The starting design is an antibody Fv, the paired variable domains of a heavy chain (HC) and a light chain (LC), and it has no well-defined position on its target, a DUF1883 domain-containing protein from Gammaproteobacteria. All structures and binding effects described here come from computation, not experiment.

The target sequence is: MKFTHYDLGILIKNQVVEVSLSGNAANVYLMESRHFQEYKKARKRFGIGGLMMHTPVRLIVPHSGHWLVTLDFGGFIGKVDSNVKVYPANTSIEL

The starting design is: VH: DVQLQESGPSLVKPSQTLSLTCSVTGDSEDIKVWSWIRKFPGNRLEYMGYVYESGYTYYNPSLKSRISITRDTSKNQYYLDLNSVTTEDTATYYCANIDFDYWGQGTLVTVSA VL: DIVLTQSPATLSVTPGNSVSLSCRASQSVYNQLHWYQQKSHESPRLLIKFASESVSGIPSRFSGSGSGTDFTLSINSVETEDFGMYFCQQLLKLPYTFGGGTKLEIK

Modelled complex:
């Protein structure tokens, strides 16, 4: 099963990860790096997210650490253009 | 609660390596990124860098060629090494979490011949 | 690096009066600014996070305001235990940076 990922590096608790999609709906998850290894091996989606039909999606970093965004189609054939933005902690401001 | 305690030598000679340990106790399982900060005489504070539990690091560019931050997660200890010190490295050294709500008590390190 | 300029460098106050401490950033840091108190021979103590958020265990006489480049820490009715150093810190961009501090002393 194909997937796309973004390695966001170290994020701080309460930073906001905004994911924008153009094209098909996708499974979008914000996951810590240790869970990404399980995702690569077994497609275990440990993290915050789900199947996303409307964008942008905003996911809040629950604790400081090394985070990634993953996108996949759950076995469906599809393509999506994606964009990820990271906003400062504890901000409600969206541009 | 989380407690941080810096330890190491209080006197280091110029050109030597300054080595400090941050020991973390208490309920720290959700805290994965640990920082070092120093305070110079005259009250200037400098952020030195951090280490993530995997070993991933950030170093202040002002220190990049001299600094190493490492960890032993089994001991819940985090280490600062600063190479080739001069008297200008005399400071009080602190460890803290990346969110800065937990700080160690600080340890004064004097660099003199 | 983002430079934080604190003023005044020293502030003398009679206990019971109110004071305001200034921190100015060289570029916008949004709300990504913390305030600390540091007394002699102690570690920094977090007073206000993200410009204006209260911290558990900190007396309500401490409050923060501002955003962007101009920030203020206010202390209403200063008490004798409040004397010491006060620092601001920006957390927008690495390396995180601190202001030069304001010394609050008894008049």
């Amino acid at each position: 099963m194909k997937f796309t990922h973004y390695d966001l590096g170290i994020l701080i608790k309460n930073q906001v990860v905004e994911v924008s999609l153009s094209g098909n709906a996708a499974n979008v998850y914000l996951m810590e790096s240790r869970h990404f290894q399980e995702y690569k091996k077994a497609r275990k989606r440990f993290g915050i997210g789900g199947l996303m039909m409307h964008t942008p999606v905003r996911l809040i970093v629950p604790h400081s650490g090394h985070w990634l965004v993953t996108l996949d189609f759950g076995g469906f054939i599809g393509k999506v253009d994606s964009n990820v933005k990271v906003y400062p902690a504890n901000t409600s401001i969206e541009l | 609660d989380v407690q941080l305690q810096e330890s190491g030598p209080s006197l280091v000679k110029p050109s030597q390596t300054l080595s400090l340990t941050c020991s973390v106790t208490g309920d720290s399982e959700d805290i994965k990124v640990w920082s070092w900060i120093r305070k110079f005489p005259g009250n200037r504070l400098e952020y030195m860098g951090y280490v993530y539990e995997s070993g991933y690091t950030y170093y202040n560019p002002s220190l990049k060629s001299r600094i190493s931050i490492t960890r032993d997660t089994s001991k819940n200890q985090y280490y600062l090494d600063l190479n080739s010190v001069t008297t200008e490295d005399t400071a009080t050294y602190y460890c803290a979490n990346i969110d800065f709500d937990y700080w160690g008590q600080g340890t004064l390190v004097t660099v003199s011949a | 690096d983002i430079v934080l300029t604190q003023s005044p460098a020293t502030l003398s106050v009679t206990p019971g009066n109110s004071v305001s401490l200034s921190c100015r950033a060289s570029q916008s840091v949004y709300n990504q600014l913390h305030w600390y108190q540091q007394k002699s021979h102690e570690s920094p103590r977090l007073l206000i996070k993200f410009a204006s958020e209260s911290v558990s265990g900190i007396p309500s006489r401490f409050s923060g305001s501002g955003s962007g480049t101009d920030f203020t820490l206010s202390i209403n009715s200063v008490e004798t235990e409040d004397f010491g150093m006060y620092f601001c810190q920006q957390l927008l961009k690495l390396p995180y940076t601190f202001g030069g501090g304001t010394k609050l002393e008894i008049k």

Numbering runs sequentially along each chain, and residues without an HC or LC prefix belong to the target. Each mutant is built from the incumbent, the best design so far, and compared with it.

What do HC Lys32Arg in CDR-H1 and LC Phe50Tyr in CDR-L2 do? With no settled pose, neither original residue has contacts to describe. The mutant is a far better predicted binder and becomes the incumbent. HC Arg32 forms a salt bridge with Glu32, hydrogen-bonds to His63 and lies against Arg34 despite their shared charge, while LC Tyr50 rests on Ala89 and Asn90. The salt bridge is a plausible anchor, though the two replacements cannot be credited separately.

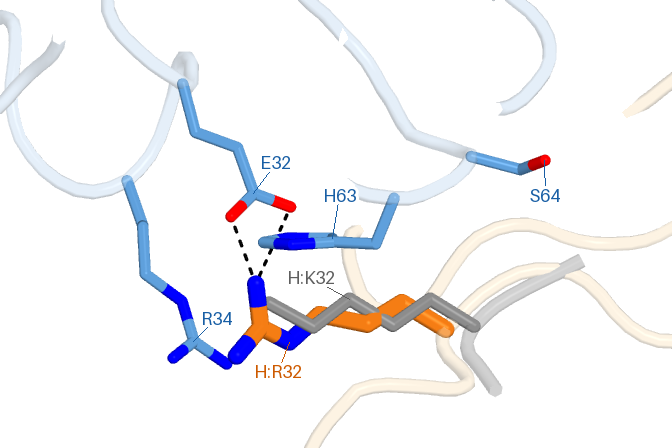
HC Lys32Arg beside Glu32, Arg34, His63 and Ser64, with the old side chain in gray, the new one in orange and target residues in blue. Each close-up shows one of several predicted models, with close polar atoms joined by dashes; the text counts only contacts that most of the models share.

How about HC Arg32Tyr with LC Asn31Ser? The arginine holds that salt bridge, and the asparagine, in CDR-L1, hydrogen-bonds to the backbone of Asn90. This pair makes a poorer predicted binder. The tyrosine keeps only packing against His63 and the serine has no lasting contact, so lost polar interactions on both chains probably explain the drop.

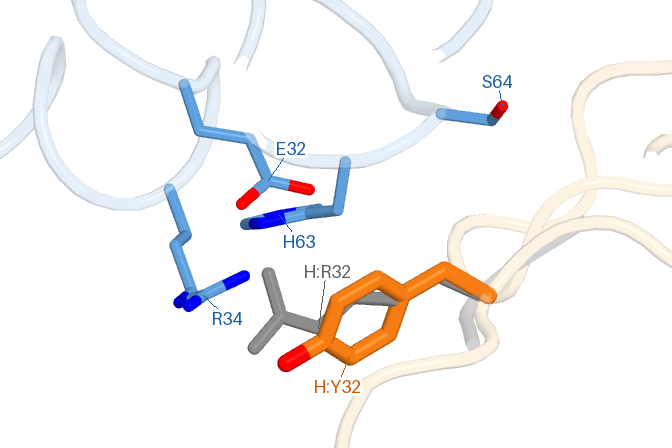
HC Arg32Tyr with Glu32, Arg34, His63 and Ser64.

What comes of HC Val33Glu and HC Tyr56Met? The valine grazes Ile10, Ser64 and Gly65, and the tyrosine, in CDR-H2, leans on Ile10. The result is a much poorer predicted binder, with no reliable pose. A charge beside the greasy Ile10 may be costly, but this mutant alone cannot assign blame.

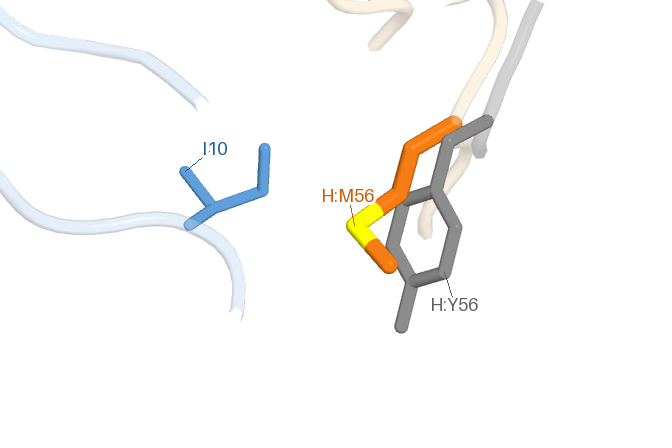
HC Tyr56Met overlaid on the incumbent's pose, with Ile10.

Does LC Leu94Tyr make a difference? This CDR-L3 leucine has no consistent contact with the target. The mutant is about as good a predicted binder as the incumbent, which stays. The longer tyrosine just brushes Ile12, apparently too lightly to matter.

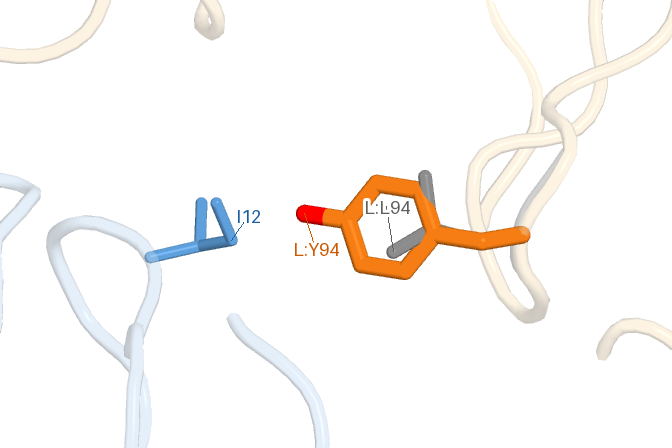
LC Leu94Tyr with Ile12.

What if HC Arg32His is combined with HC Val33Asn? These neighbors cover Glu32, Arg34 and His63 and skim the patch around Ile10. Together the replacements give a far poorer predicted binder that finds no settled position. Histidine is shorter than arginine and mostly uncharged, so it probably cannot keep the salt bridge, and asparagine adds polarity near a nonpolar side chain.

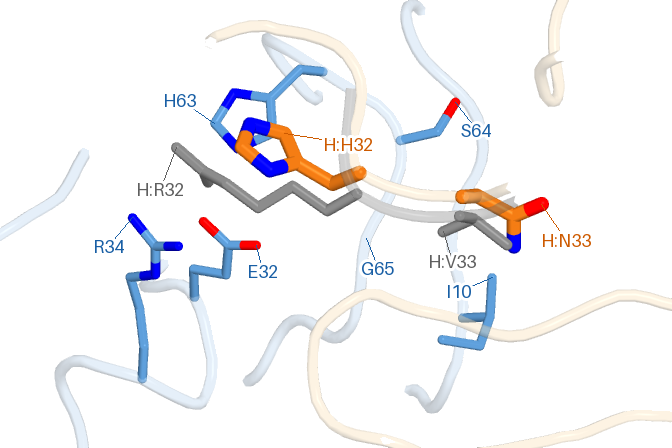
HC Arg32His and HC Val33Asn overlaid on the incumbent's pose, with Ile10, Glu32, Arg34, His63, Ser64 and Gly65.

And HC Val33Gly with LC Tyr50Val? The valine sits lightly by Ile10, Ser64 and Gly65, and the tyrosine covers Ala89 and Asn90. Here too the mutant is a much poorer predicted binder, its placement uncertain. Both replacements shrink a side chain, which likely removes packing from both halves of the interface.

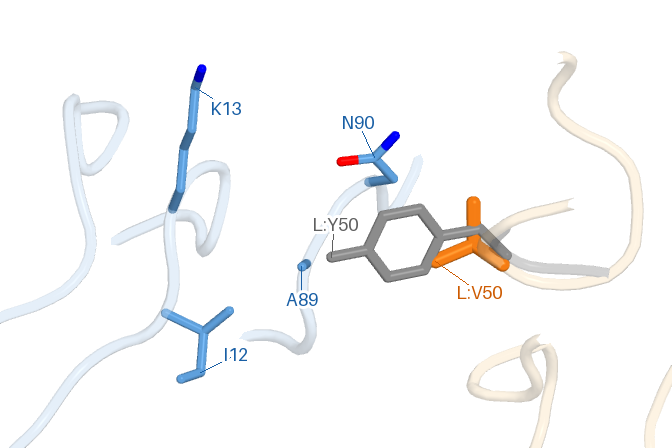
LC Tyr50Val overlaid on the incumbent's pose, with Ile12, Lys13, Ala89 and Asn90.

How do HC Arg32Thr and LC Tyr96Gly fare? The arginine pairs with Glu32, while the CDR-L3 tyrosine only grazes Ile12. They yield a poorer predicted binder. The threonine hydrogen-bonds to Glu32 and the backbone of Ser64, and the glycine makes no steady contact. Elsewhere, HC Val33, HC Tyr52 and LC Leu91 gain packing and HC Glu53 escapes the like charge of Glu32, but LC Asn31 loses its hydrogen bond. The gains seem not to repay that loss and the missing salt bridge.

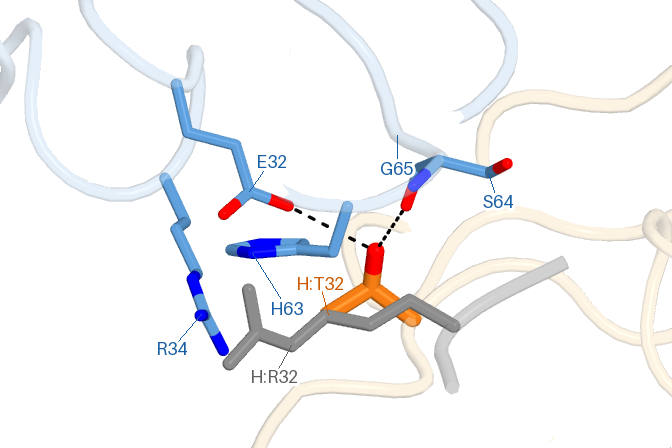
HC Arg32Thr with Glu32, Arg34, His63, Ser64 and Gly65.

What does HC Tyr52Asn do on its own? This CDR-H2 tyrosine lies against Ile10, Gly65 and His66 and hydrogen-bonds to Glu32 and Ser33. The mutant is a far poorer predicted binder and has no dependable pose. Asparagine may be too short to reach those hydrogen-bond partners, leaving a polar amide near Ile10.

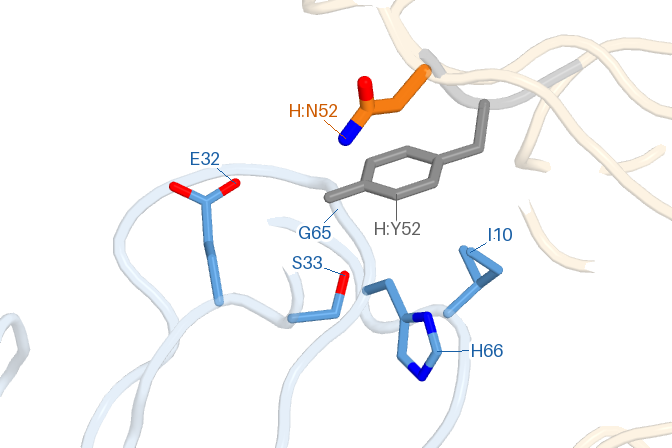
HC Tyr52Asn with Ile10, Glu32, Ser33, Gly65 and His66.

What about HC Tyr50Glu plus LC Gln32Asn? The tyrosine presses on Ile10, and the glutamine lies against Pro88 and hydrogen-bonds to the backbone of Ala89. A much poorer predicted binder results, again without a defined position. Glutamate is an unlikely partner for isoleucine, and asparagine, one carbon shorter than glutamine, may miss the backbone.

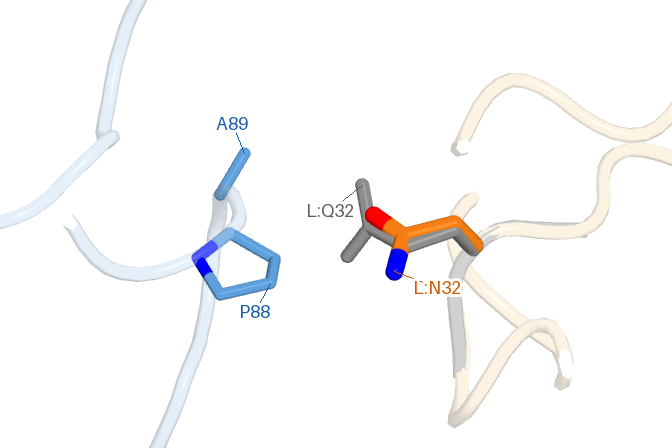
LC Gln32Asn overlaid on the incumbent's pose, with Pro88 and Ala89.

Where does HC Tyr52Ala lead? It removes the same ring, with its packing around Ile10 and its hydrogen bonds to Glu32 and Ser33. This mutant is a better predicted binder and takes over as the incumbent. The alanine hardly touches Ile10, but HC Val33 now packs against Ile10 and Gly65, and HC Glu53 is no longer close to Glu32. HC Arg32 gains Gly65, giving up its packing on Arg34 and its hydrogen bond to His63. A small nonpolar residue seems to let the loops settle closer, which suggests that asparagine's problem was polarity more than lost bulk.

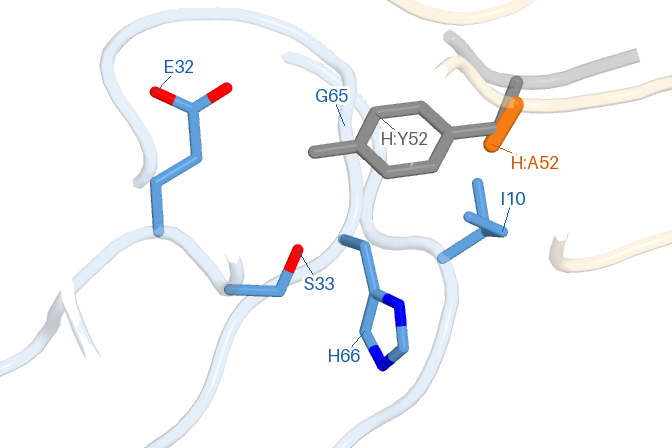
HC Tyr52Ala with Ile10, Glu32, Ser33, Gly65 and His66.

What happens with HC Tyr56Asn and HC Asp99Leu? The tyrosine now covers Gly9, Ile10 and His66, and the CDR-H3 aspartate hydrogen-bonds to Ser64. The pair is a far poorer predicted binder, with no clear pose. Each replacement looks mismatched: a small polar group meets a packing surface, and a hydrocarbon faces a hydroxyl.

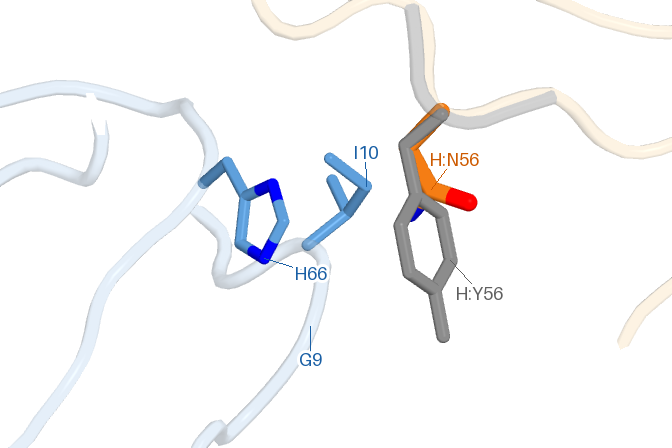
HC Tyr56Asn overlaid on the incumbent's pose, with Gly9, Ile10 and His66.

How does HC Arg32Leu with LC Tyr50Phe compare? The arginine contacts Glu32, His63 and Gly65, and the tyrosine lies on Ala89 and Asn90. This is a much poorer predicted binder. The leucine only skims Glu32, His63 and Ser64, whereas the phenylalanine keeps the tyrosine's packing. That points to the lost salt bridge as the likelier cause.

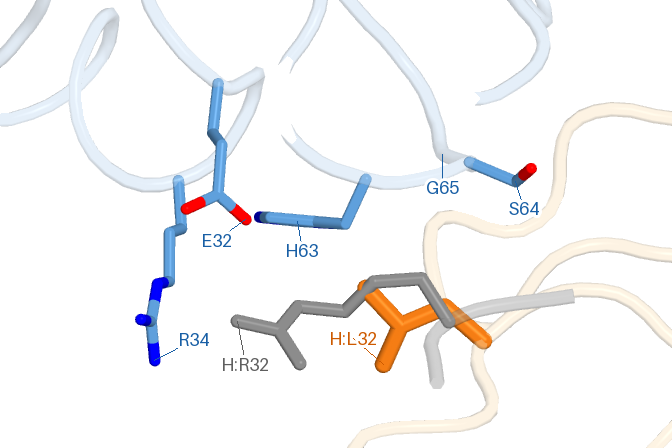
HC Arg32Leu with Glu32, Arg34, His63, Ser64 and Gly65.

What is the effect of LC Asn31Gly and LC Gln32Asp? The original amides hydrogen-bond to the backbone at Asn90 and Ala89, respectively. Replacing them makes a far poorer predicted binder that cannot be placed with confidence. Glycine has no side chain and aspartate normally cannot donate a hydrogen bond, so both links are probably lost.

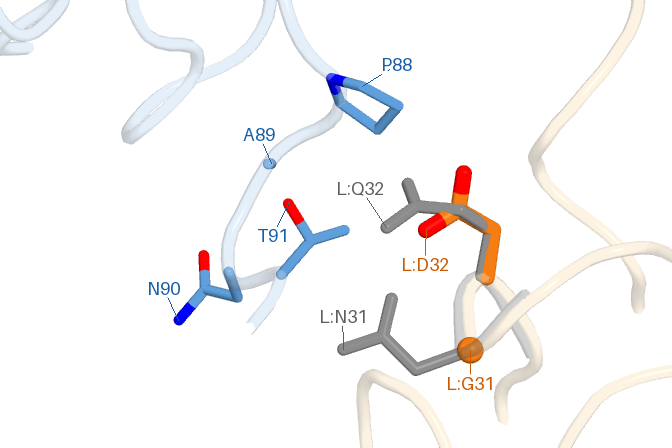
LC Gln32Asp and LC Asn31Gly overlaid on the incumbent's pose, with Pro88, Ala89, Asn90 and Thr91.

What follows from HC Glu53Asp with HC Tyr56Met? The glutamate has no steady target contact, and the tyrosine covers Gly9, Ile10 and His66. The mutant is a better predicted binder, and both replacements enter the incumbent. The aspartate also stays clear of the target and the methionine covers the same residues, so the contacts do not explain the gain. Methionine's fit here casts suspicion on HC Val33Glu in their earlier pairing, although the background has since changed.

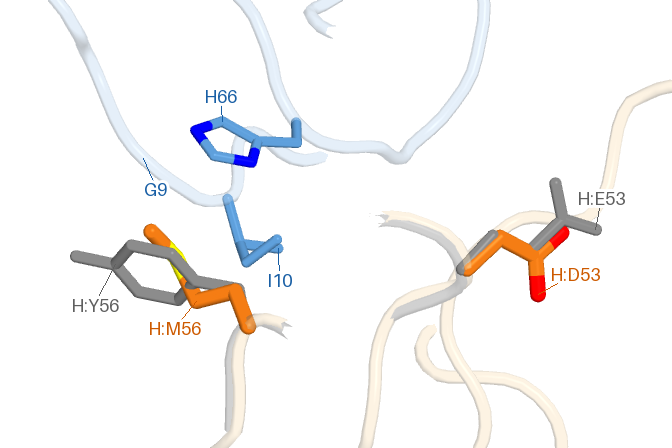
HC Tyr56Met and HC Glu53Asp with Gly9, Ile10 and His66.

What about HC Ser54Arg with LC Glu53Leu? The serine touches and hydrogen-bonds to His66, and the CDR-L2 glutamate hydrogen-bonds to Asn90. Out comes a poorer predicted binder. The arginine lies against Ser33 and Arg34 instead, and the leucine merely packs against Asn90. The new packing apparently does not make up for the hydrogen bonds.

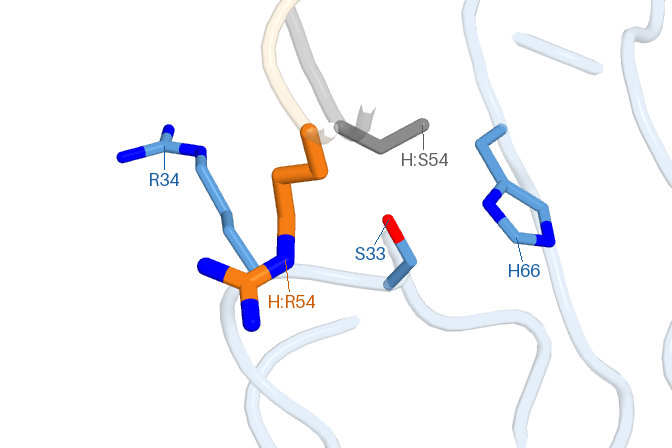
HC Ser54Arg with Ser33, Arg34 and His66.

How do HC Asp30Asn and HC Ala52Asp play out? The CDR-H1 aspartate rests against His63, and the alanine grazes Ile10. The mutant is a much poorer predicted binder. HC Asn30 scarcely reaches His63, and HC Asp52 presses on Ile10, while HC Ser54 loses His66 and HC Arg32 loses Gly65. A short polar group at HC position 52 may again be disruptive, though its effect is not isolated here.

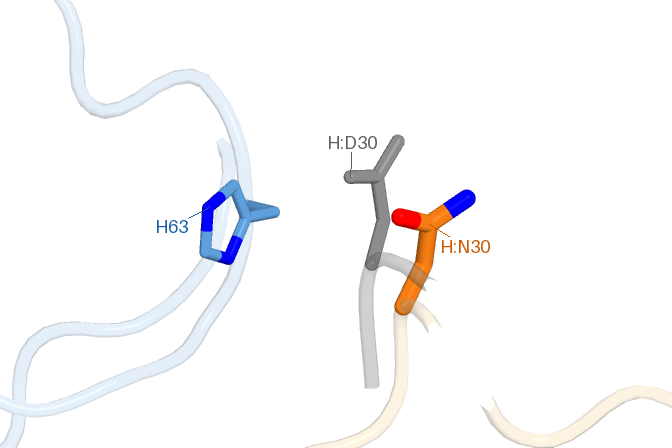
HC Asp30Asn with His63.

And what of HC Asp30Ser with LC Asn31Leu? The aspartate packs against His63, and the asparagine bonds to the backbone of Asn90. They make a poorer predicted binder. The serine only brushes His63 and Ser64, and the leucine grazes Asn90 with no hydrogen bond, so both contacts probably weaken.

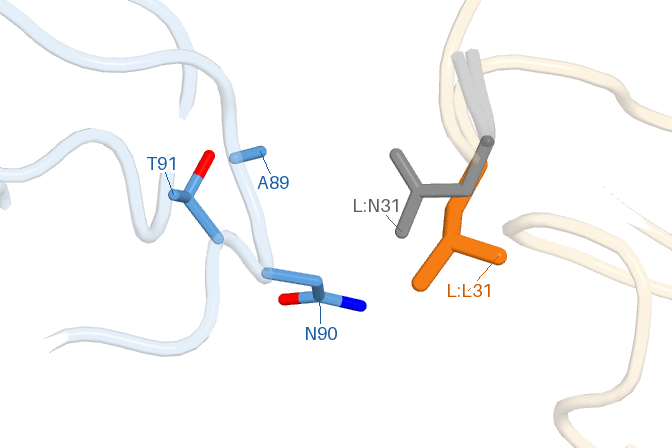
LC Asn31Leu with Ala89, Asn90 and Thr91.

The best design overall carries HC Lys32Arg, HC Tyr52Ala, HC Glu53Asp, HC Tyr56Met and LC Phe50Tyr. It is a far better predicted binder than the start, with a confidently modelled interface.

Its sequence is: VH: DVQLQESGPSLVKPSQTLSLTCSVTGDSEDIRVWSWIRKFPGNRLEYMGYVADSGMTYYNPSLKSRISITRDTSKNQYYLDLNSVTTEDTATYYCANIDFDYWGQGTLVTVSA VL: DIVLTQSPATLSVTPGNSVSLSCRASQSVYNQLHWYQQKSHESPRLLIKYASESVSGIPSRFSGSGSGTDFTLSINSVETEDFGMYFCQQLLKLPYTFGGGTKLEIK

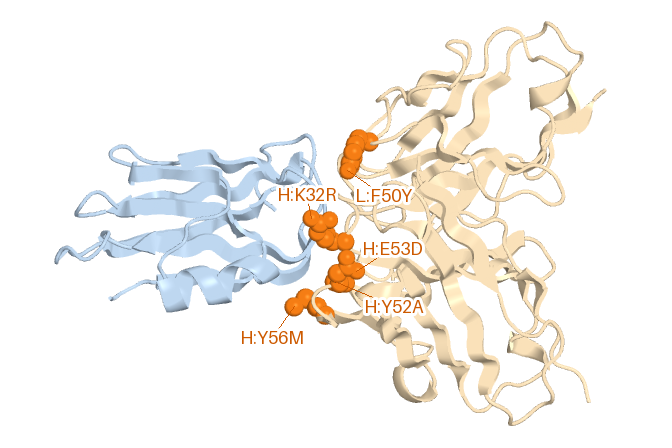
The whole final complex, with the target in pale blue, the binder in pale orange and side chains that differ from the start as orange spheres.

The predictions favor arginine at HC position 32, paired with Glu32, and nonpolar packing around Ile10 from HC Val33, HC Tyr50 and HC Met56, with a small alanine at HC position 52. Around these, HC Asp30 rests on His63, HC Ser54 and HC Asp99 hydrogen-bond to His66 and Ser64, and HC Ile98 covers Ile12.

On the light chain, they favor the amides of LC Asn31 and LC Gln32 against the backbone of the Ala89 and Asn90 loop, an aromatic ring at LC position 50, and a hydrogen bond from LC Glu53 to Asn90. LC Tyr30 adds packing on Ile93 and Leu95.

Much of this evidence comes from paired replacements, but the predictions argue against giving up the salt bridge, crowding Ile10 with charged or short polar side chains, and trading hydrogen bonds for bulk.